# A nanobody against a Dyadobacter DUF5615 domain-containing protein

The starting design is a nanobody that lays all three CDRs and part of its framework across helices and neighbouring loops of the target, a DUF5615 domain-containing protein from Dyadobacter.

Target sequence: MKSYRFLIDVNLPKNFGFFNSNDFEFVIDINGKWPDKDIWEYARQNQLVIVTKDSDFYHRSLLNQDDVKVIYLKLGNLLLRDLHIYFIKNWDAIISHLDDSKMIIAYQTSIETIVL

Starting nanobody: DVQLVESGGGLVQPGGSLRLSCAASGFTSSILLEGWFRQAPGKEREFIGAIDVSSGITYYEVSEKGRFTISRDNSKNTLYLQMNSLRPEDTAVYYCAAITPNSSGGRFAYWGQGTLVTVSS

The two are predicted to dock like this:
Amino acid sequence: MKSYRFLIDVNLPKNFGFFNSNDFEFVIDINGKWPDKDIWEYARQNQLVIVTKDSDFYHRSLLNQDDVKVIYLKLGNLLLRDLHIYFIKNWDAIISHLDDSKMIIAYQTSIETIVL
Amino acid sequence: DVQLVESGGGLVQPGGSLRLSCAASGFTSSILLEGWFRQAPGKEREFIGAIDVSSGITYYEVSEKGRFTISRDNSKNTLYLQMNSLRPEDTAVYYCAAITPNSSGGRFAYWGQGTLVTVSS
């Protein structure tokens, strides 16, 4: 499996030990007011996988021929602690699909992939 | 060498208690998150809970009436799982696992060999 780095969108938790590695960058640390177009371009230039709850990145992935990979989280309204548990439980399964997918759509109980 | 070693498993009657330990050794970077998983025969591995080592915040997936409690003694680099009111359904191999800053691929990069817990009359 290839090594990946991730760009975490603004509406996702930052203060979580799970994300305290060199594999993660946070939009809030760079420019918390970036429009989605600039987030996309930054990820493209730095070969980062976008992790987001925002449907704009889902649509951008479908409409673009770029090689920007997206993890699109469709988890509904989880409490923060439940969202942390979700990541602890499911991250390894989610990222195992990255080599063969342009987008991974993550639900609370299932994973859907869109292939390269 | 990096090691996680579980201990404290064994045979216990329903309603009994056990405390599992996971001793960590050989780590050159800090442990960020450390947790417990279990796997019953023929089933997928199941997340039980984890602790954020720096903050002490705990996370639990298996919330069986508050029967399980995770704690860590950072001075001994040892993770604990206190299991009370044990039921036959708790029979499984119990594993500890750890996340460090330099993990790649899967986030839980380090796993113990497991300790068997059997709950039976």

Numbering is sequential along each chain and follows no antibody scheme. Binder Leu33, Phe47, Tyr59 and Phe108 gather around Ile88 on a target helix, while framework Glu61 forms a salt bridge with target Lys89. Binder Asp52, Ile99 and Leu32 meet a target loop at Gly17, Phe18 and Asn20, respectively. Every structure and binding outcome here comes from prediction, not measurement.

## 1. p.Leu32Tyr

Leu32 in CDR1 rests against target Asn20. Relative to the starting design, tyrosine makes the predicted interaction neither stronger nor weaker. The ring reaches target Gly17 as well as Asn20, and the backbone of binder Ser103 gains a hydrogen bond to target Ser21. These additions bring no evident benefit, so the start remains the current lead.

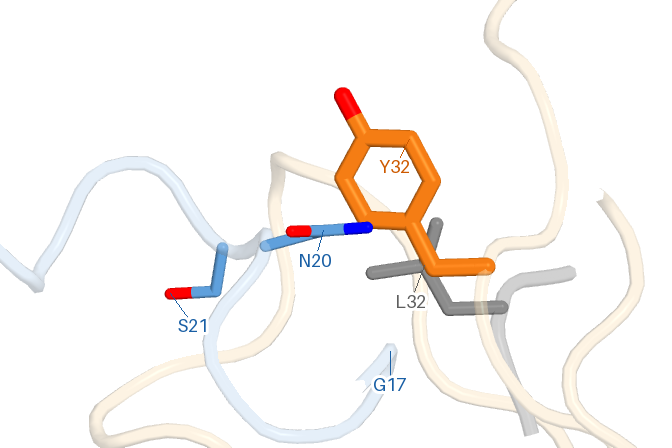
The p.Leu32Tyr edit beside target Gly17, Asn20 and Ser21, with the old side chain gray, the new one orange and target residues blue. Here and below, any dashes link polar atoms that lie close in one sampled model; the discussion ignores those that don't recur across predictions.

## 2. p.Arg107Tyr

Arg107 in CDR3 only grazes target Asp92. If we introduce tyrosine, we see much looser predicted binding. The variant cannot be placed reliably, but losing a positive charge near that aspartate is a plausible cause.

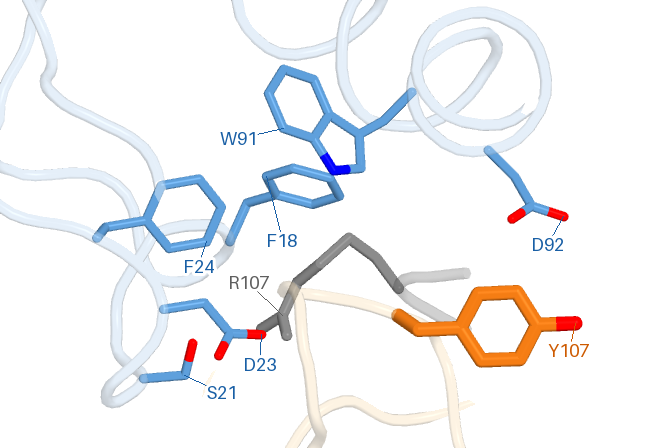
The p.Arg107Tyr edit with target Phe18, Ser21, Asp23, Phe24, Trp91 and Asp92.

## 3. p.Ile57Glu

Ile57 in CDR2 lies at the edge of contact with target Arg81. The computed verdict on glutamate is probable impairment. An acid might seem a natural partner for arginine, yet no dependable pose emerges, and the contacts leave the loss unexplained.

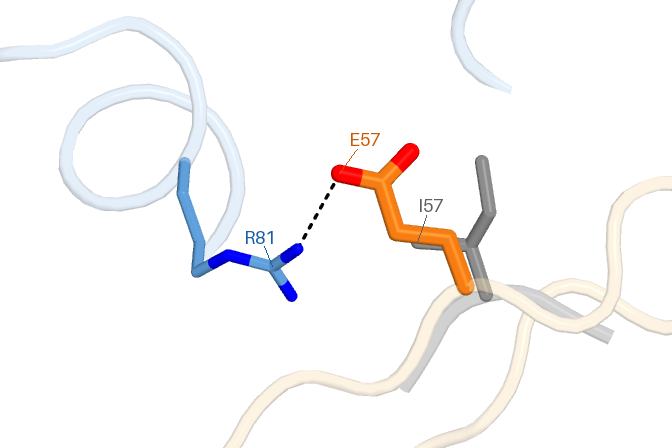
The p.Ile57Glu edit near target Arg81.

## 4. p.Asp52Tyr

Asp52 in CDR2 hydrogen-bonds to the backbone of target Gly17. Predicted affinity after the edit stands about level with that of the current lead, which keeps its aspartate.

Tyrosine lies against target Gly17, Phe18 and His84 and hydrogen-bonds to the histidine. Meanwhile, binder Thr58 loses its bond to target Arg81, and binder Tyr59 parts from target Phe16. The gains and losses appear to cancel.

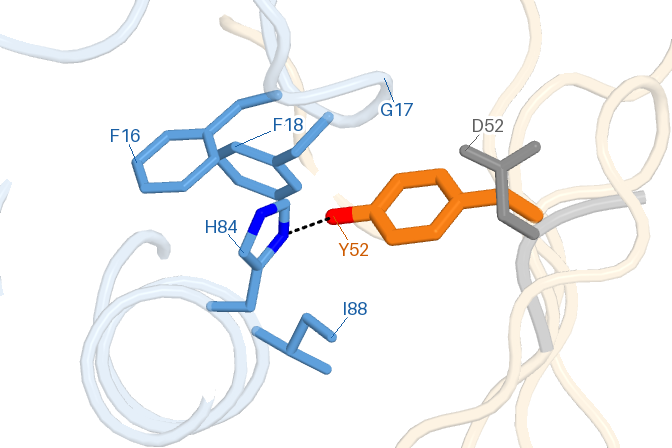
The p.Asp52Tyr edit among target Phe16, Gly17, Phe18, His84 and Ile88.

## 5. p.Thr58Pro

Thr58 in CDR2 hydrogen-bonds through its backbone to target Arg81. Relative to the current lead, proline makes the modelled interaction weaker, and the binding geometry becomes uncertain. Proline restricts backbone angles and lacks an amide hydrogen, so it may distort the segment that carries neighbouring Tyr59.

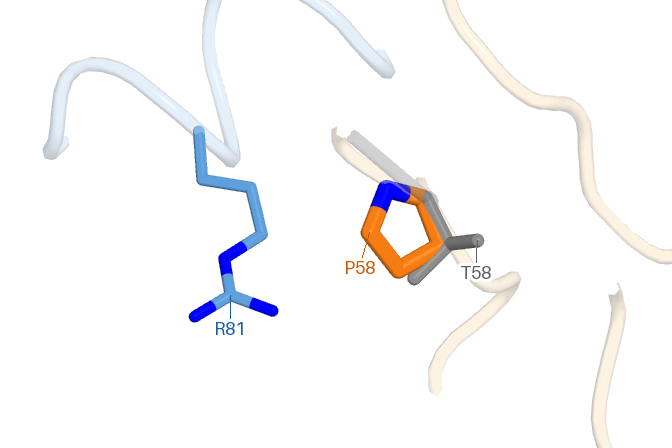
The p.Thr58Pro edit beside target Arg81.

## 6. p.Pro101Arg

Pro101 in CDR3 brushes target Ser21 and Asn22. With arginine introduced, we see much tighter predicted binding, and this design becomes the current lead.

Arg101 hydrogen-bonds to the backbone of target Asn20 and settles against Asn22, where the two main chains also share a hydrogen bond. Unlike proline, arginine offers donors in both side chain and backbone, which probably suits this polar loop.

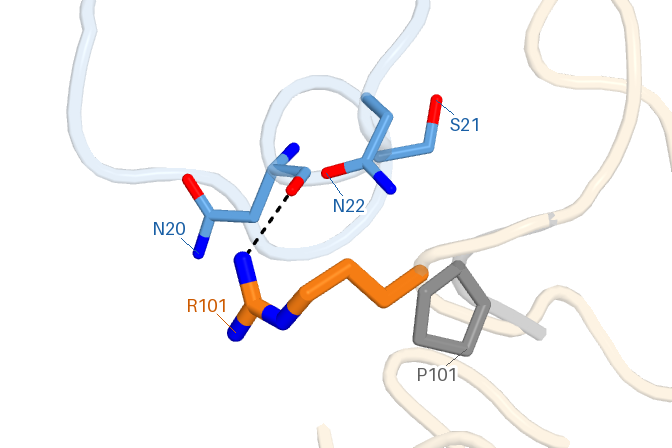
The p.Pro101Arg edit alongside target Asn20, Ser21 and Asn22.

## 7. p.Phe108His

Phe108 in CDR3 leans on target Ile88. For histidine, the prediction is probable impairment, and by a wide margin. No trustworthy pose is available, though a smaller, more polar ring is likely a poor match for this hydrophobic surface.

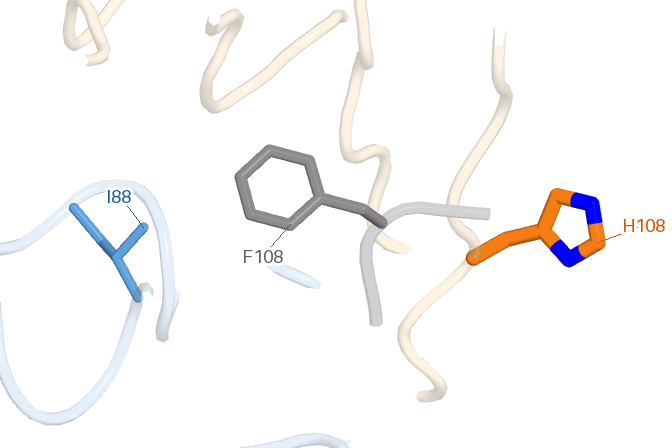
The p.Phe108His variant laid onto the earlier design's pose, with target Ile88.

## 8. p.Ile99Leu

Ile99 in CDR3 touches target Phe18. Expected affinity with leucine stands roughly level with that of the current lead, and the edit is not carried forward. Leucine preserves the contact, while binder Leu33 picks up target Phe16. Either aliphatic shape seems adequate beside the aromatic ring.

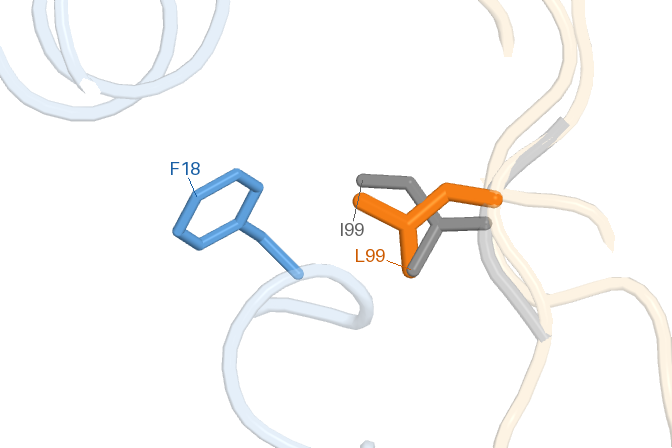
The p.Ile99Leu edit next to target Phe18.

## 9. p.Gly105Lys

In the current lead, the backbone of CDR3 Gly105 hydrogen-bonds to target Asp23 and Trp91. Lysine makes the predicted interaction weaker.

Lys105 finds no lasting partner, and binder Arg101 no longer lies against target Asn22. Binder Arg107 leaves target Met1 and Ile95 for Phe18 and a salt bridge with Asp23. The long, charged side chain seems to force a less favorable arrangement of CDR3.

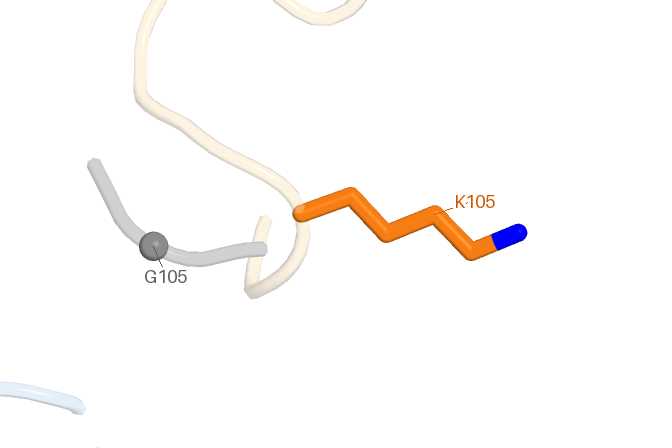
The p.Gly105Lys edit, with the old binder laid onto the new pose and no target residue near enough to draw.

## 10. p.Gly105Asn

Gly105, with its backbone bonds to target Asp23 and Trp91, now gives way to asparagine. We see tighter predicted binding, and the design becomes the current lead.

Asn105 retains those bonds and adds others to the backbone of target Lys2 and Tyr4. Elsewhere, binder Leu32 reaches target Gly17 and binder Leu33 reaches target Phe18, while binder Arg107 releases target Met1. The compact amide probably helps by engaging the target's N-terminal segment without disturbing the existing backbone bonds.

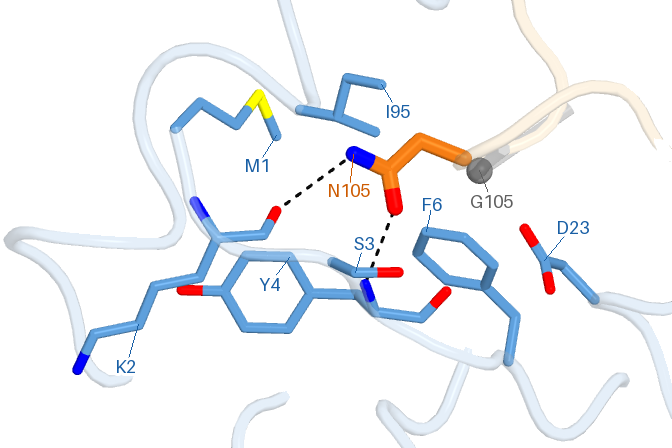
The p.Gly105Asn edit with target Met1, Lys2, Ser3, Tyr4, Phe6, Asp23 and Ile95.

## 11. p.Asn105Thr

Binder Asn105 bonds to target Lys2 and Tyr4 through its side chain, and to Asp23 and Trp91 through its backbone. The forecast for threonine is probable impairment.

Only the bonds to Asp23 and Trp91 survive, suggesting that the shorter hydroxyl side chain cannot stand in for the amide. Binder Leu33 and Arg101 also lose their packing with target Phe18 and Asn22, respectively.

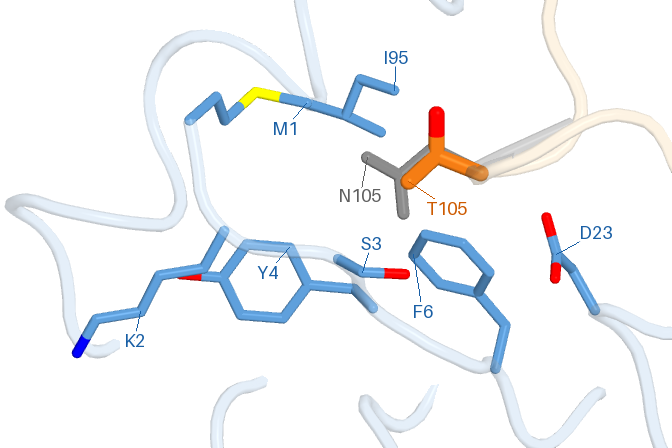
The p.Asn105Thr edit with target Met1, Lys2, Ser3, Tyr4, Phe6, Asp23 and Ile95.

## 12. p.Asp52Asn

Binder Asp52, bonded to the backbone of target Gly17, is exchanged for its neutral amide counterpart. Predicted affinity stands below that of the current lead. Asn52 merely skims target Phe16 and Gly17, although binder Arg107 regains target Met1. The carboxylate, a stronger hydrogen-bond acceptor, probably holds the loop better.

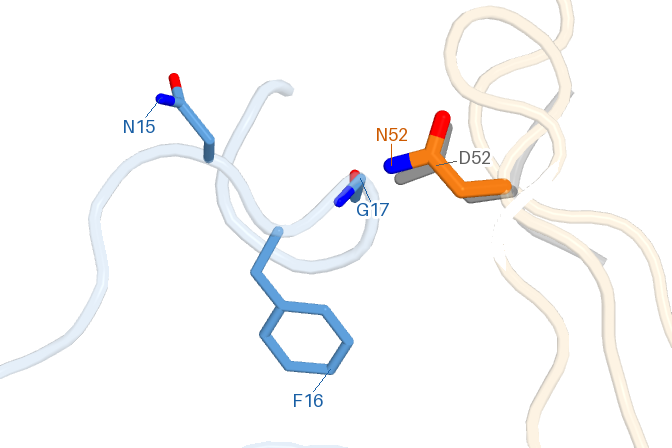
The p.Asp52Asn edit near target Asn15, Phe16 and Gly17.

## 13. p.Thr100Tyr

Thr100 in CDR3 makes glancing contact with target Ser21. Relative to the current lead, tyrosine makes the computed interaction weaker. It touches Ser21 just as lightly, so the contacts do not explain the decline.

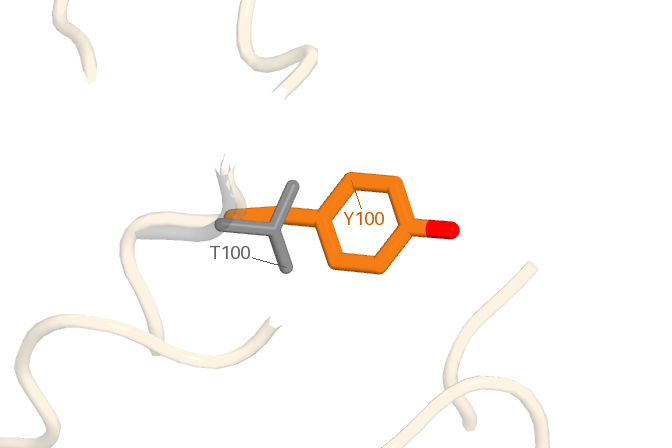
The p.Thr100Tyr edit, with no target residue close enough to draw.

## 14. p.Asp52Leu

Here a nonpolar side chain replaces binder Asp52, the hydrogen-bond partner of target Gly17. With leucine introduced, we see looser modelled binding.

Leu52 scarcely reaches target Asn15 and Gly17. Binder Leu33 loses target Phe18, though binder Arg101 adds a backbone bond to target Asn22. Like asparagine, leucine seems to give up the Gly17 bond without the compensating contacts that tyrosine makes.

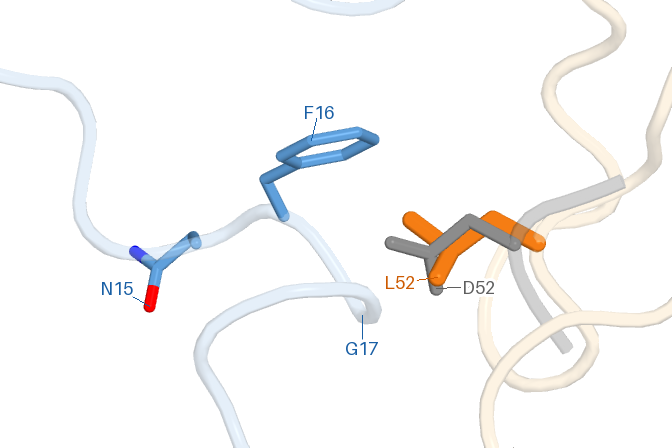
The p.Asp52Leu edit near target Asn15, Phe16 and Gly17.

## 15. p.Asn105Val

Binder Asn105 links target Lys2, Tyr4, Asp23 and Trp91. The computed verdict on valine is probable impairment, and a severe one. Only its backbone bond to Asp23 persists. Valine has no side-chain donor or acceptor, and its branched, wholly nonpolar shape may also unsettle the backbone near Trp91.

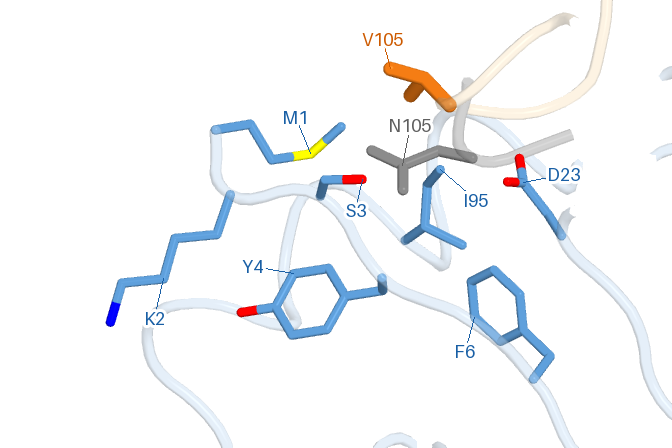
The p.Asn105Val edit with target Met1, Lys2, Ser3, Tyr4, Phe6, Asp23 and Ile95.

## 16. p.Ile57Val

Binder Ile57 has only marginal contact with target Arg81. Predicted affinity with valine stands about level with that of the current lead, which is unchanged. Val57 makes no consistent target contact, so isoleucine's extra carbon apparently contributes little.

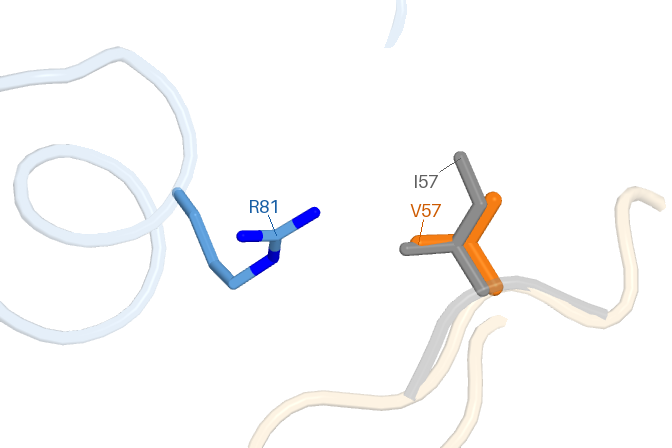
The p.Ile57Val edit near target Arg81.

## 17. p.Gly106Leu

Gly106 in CDR3 lightly touches target Phe18, Ser21, Asp23, Phe24 and Trp91. Relative to the current lead, leucine makes the predicted interaction weaker.

Leu106 lies against target Asp92 instead. Binder Arg101 and Arg107 pick up contacts, but Arg101 stops packing with target Asn22, and binder Asn105 loses its bonds to target Lys2 and Asp23. Glycine probably lets the loop fit where a bulky residue cannot.

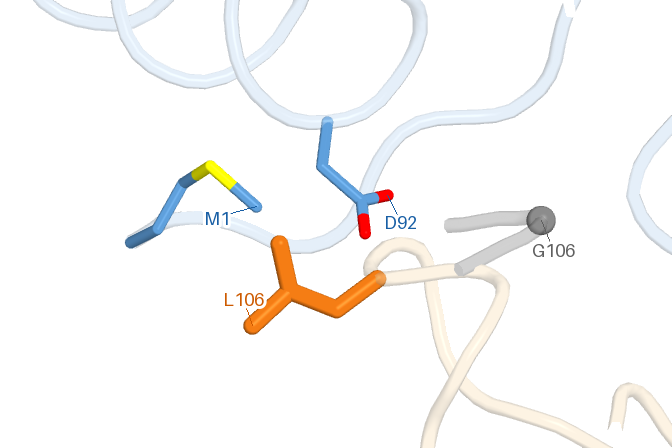
The p.Gly106Leu edit with target Met1 and Asp92, the old binder laid onto the new pose.

## 18. p.Tyr59His

Tyr59 in CDR2 spans target Phe16, Arg81, His84, Ile85 and Ile88 and hydrogen-bonds to His84. If we introduce histidine, we see far looser predicted binding.

His59 still touches Phe16, His84 and Ile88, but the other contacts and the hydrogen bond disappear. Binder Leu32 and Arg107 also lose target Gly17 and Ile95, respectively, while binder Gly106 gains a backbone bond to target Asp23. The smaller ring likely covers too little of the helix.

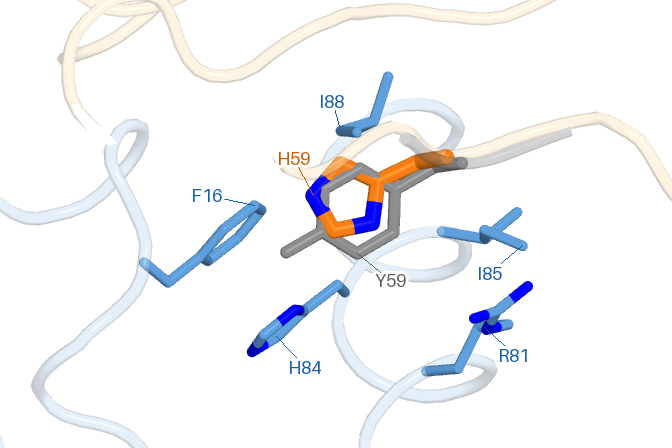
The p.Tyr59His edit among target Phe16, Arg81, His84, Ile85 and Ile88.

## 19. p.Leu33Phe

Leu33 in CDR1 sits against target Phe18 and Ile88. The prediction for phenylalanine is probable improvement, and the edit is kept.

Phe33 holds those contacts and extends to target Phe16 and Gly17, though binder Leu32 lets go of Gly17. Binder Phe108 now meets target Phe18, binder Arg107 meets target Met1, and binder Arg101 adds a backbone bond to target Asn22. The broader ring probably fills the space between the target's loop and helix more completely.

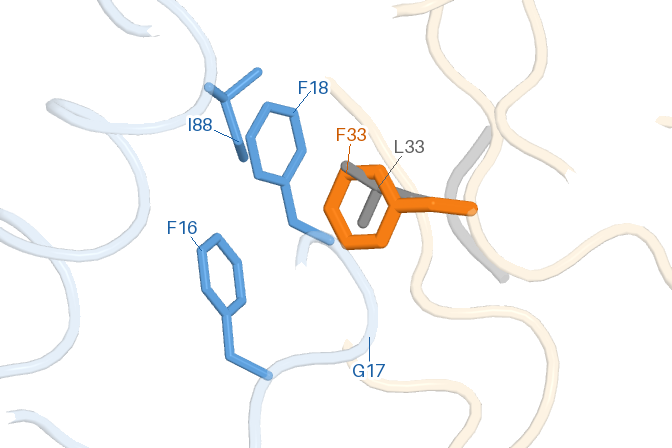
The p.Leu33Phe edit among target Phe16, Gly17, Phe18 and Ile88.

## What the target wants from a binder

The best design overall is p.Leu33Phe/p.Pro101Arg/p.Gly105Asn. It is predicted to bind far better than the start, with a confidently modelled interface.

Final nanobody: DVQLVESGGGLVQPGGSLRLSCAASGFTSSILFEGWFRQAPGKEREFIGAIDVSSGITYYEVSEKGRFTISRDNSKNTLYLQMNSLRPEDTAVYYCAAITRNSSNGRFAYWGQGTLVTVSS

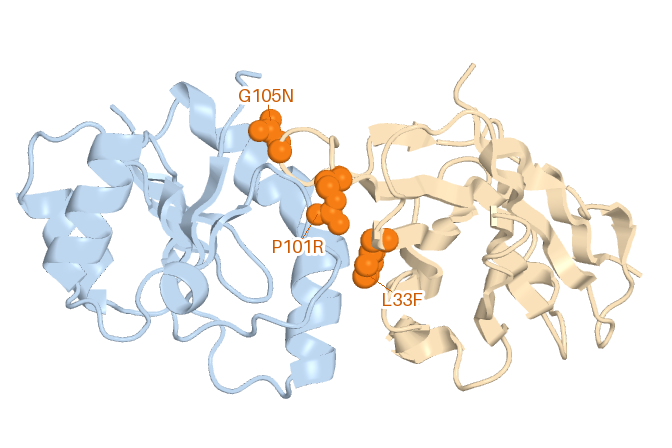
The whole final complex, with the target pale blue, the binder pale orange and side chains that differ from the start as orange spheres.

The predictions favor large aromatic side chains over the target's hydrophobic patch of Phe16, Phe18 and Ile88. Binder Phe33, Tyr59 and Phe108 supply them, supported by isoleucine or leucine at position 99. Framework Phe47 and Glu61 remain against target Lys89, though no edit tests their importance.

Along the target's loops, the predictions favor hydrogen bonds to exposed backbone, made by binder Asp52, Arg101 and Asn105. They also favor glycine at binder position 106 and arginine at 107, which forms a salt bridge with target Asp92 in the final complex.

On the binder, they argue against histidine at 59 or 108, proline at 58 or 101, glutamate at 57, tyrosine at 100 or 107, and leucine at 106. They likewise disfavor side chains that surrender hydrogen bonds for too little in return, as asparagine and leucine appear to do at 52, and lysine, threonine and valine at 105.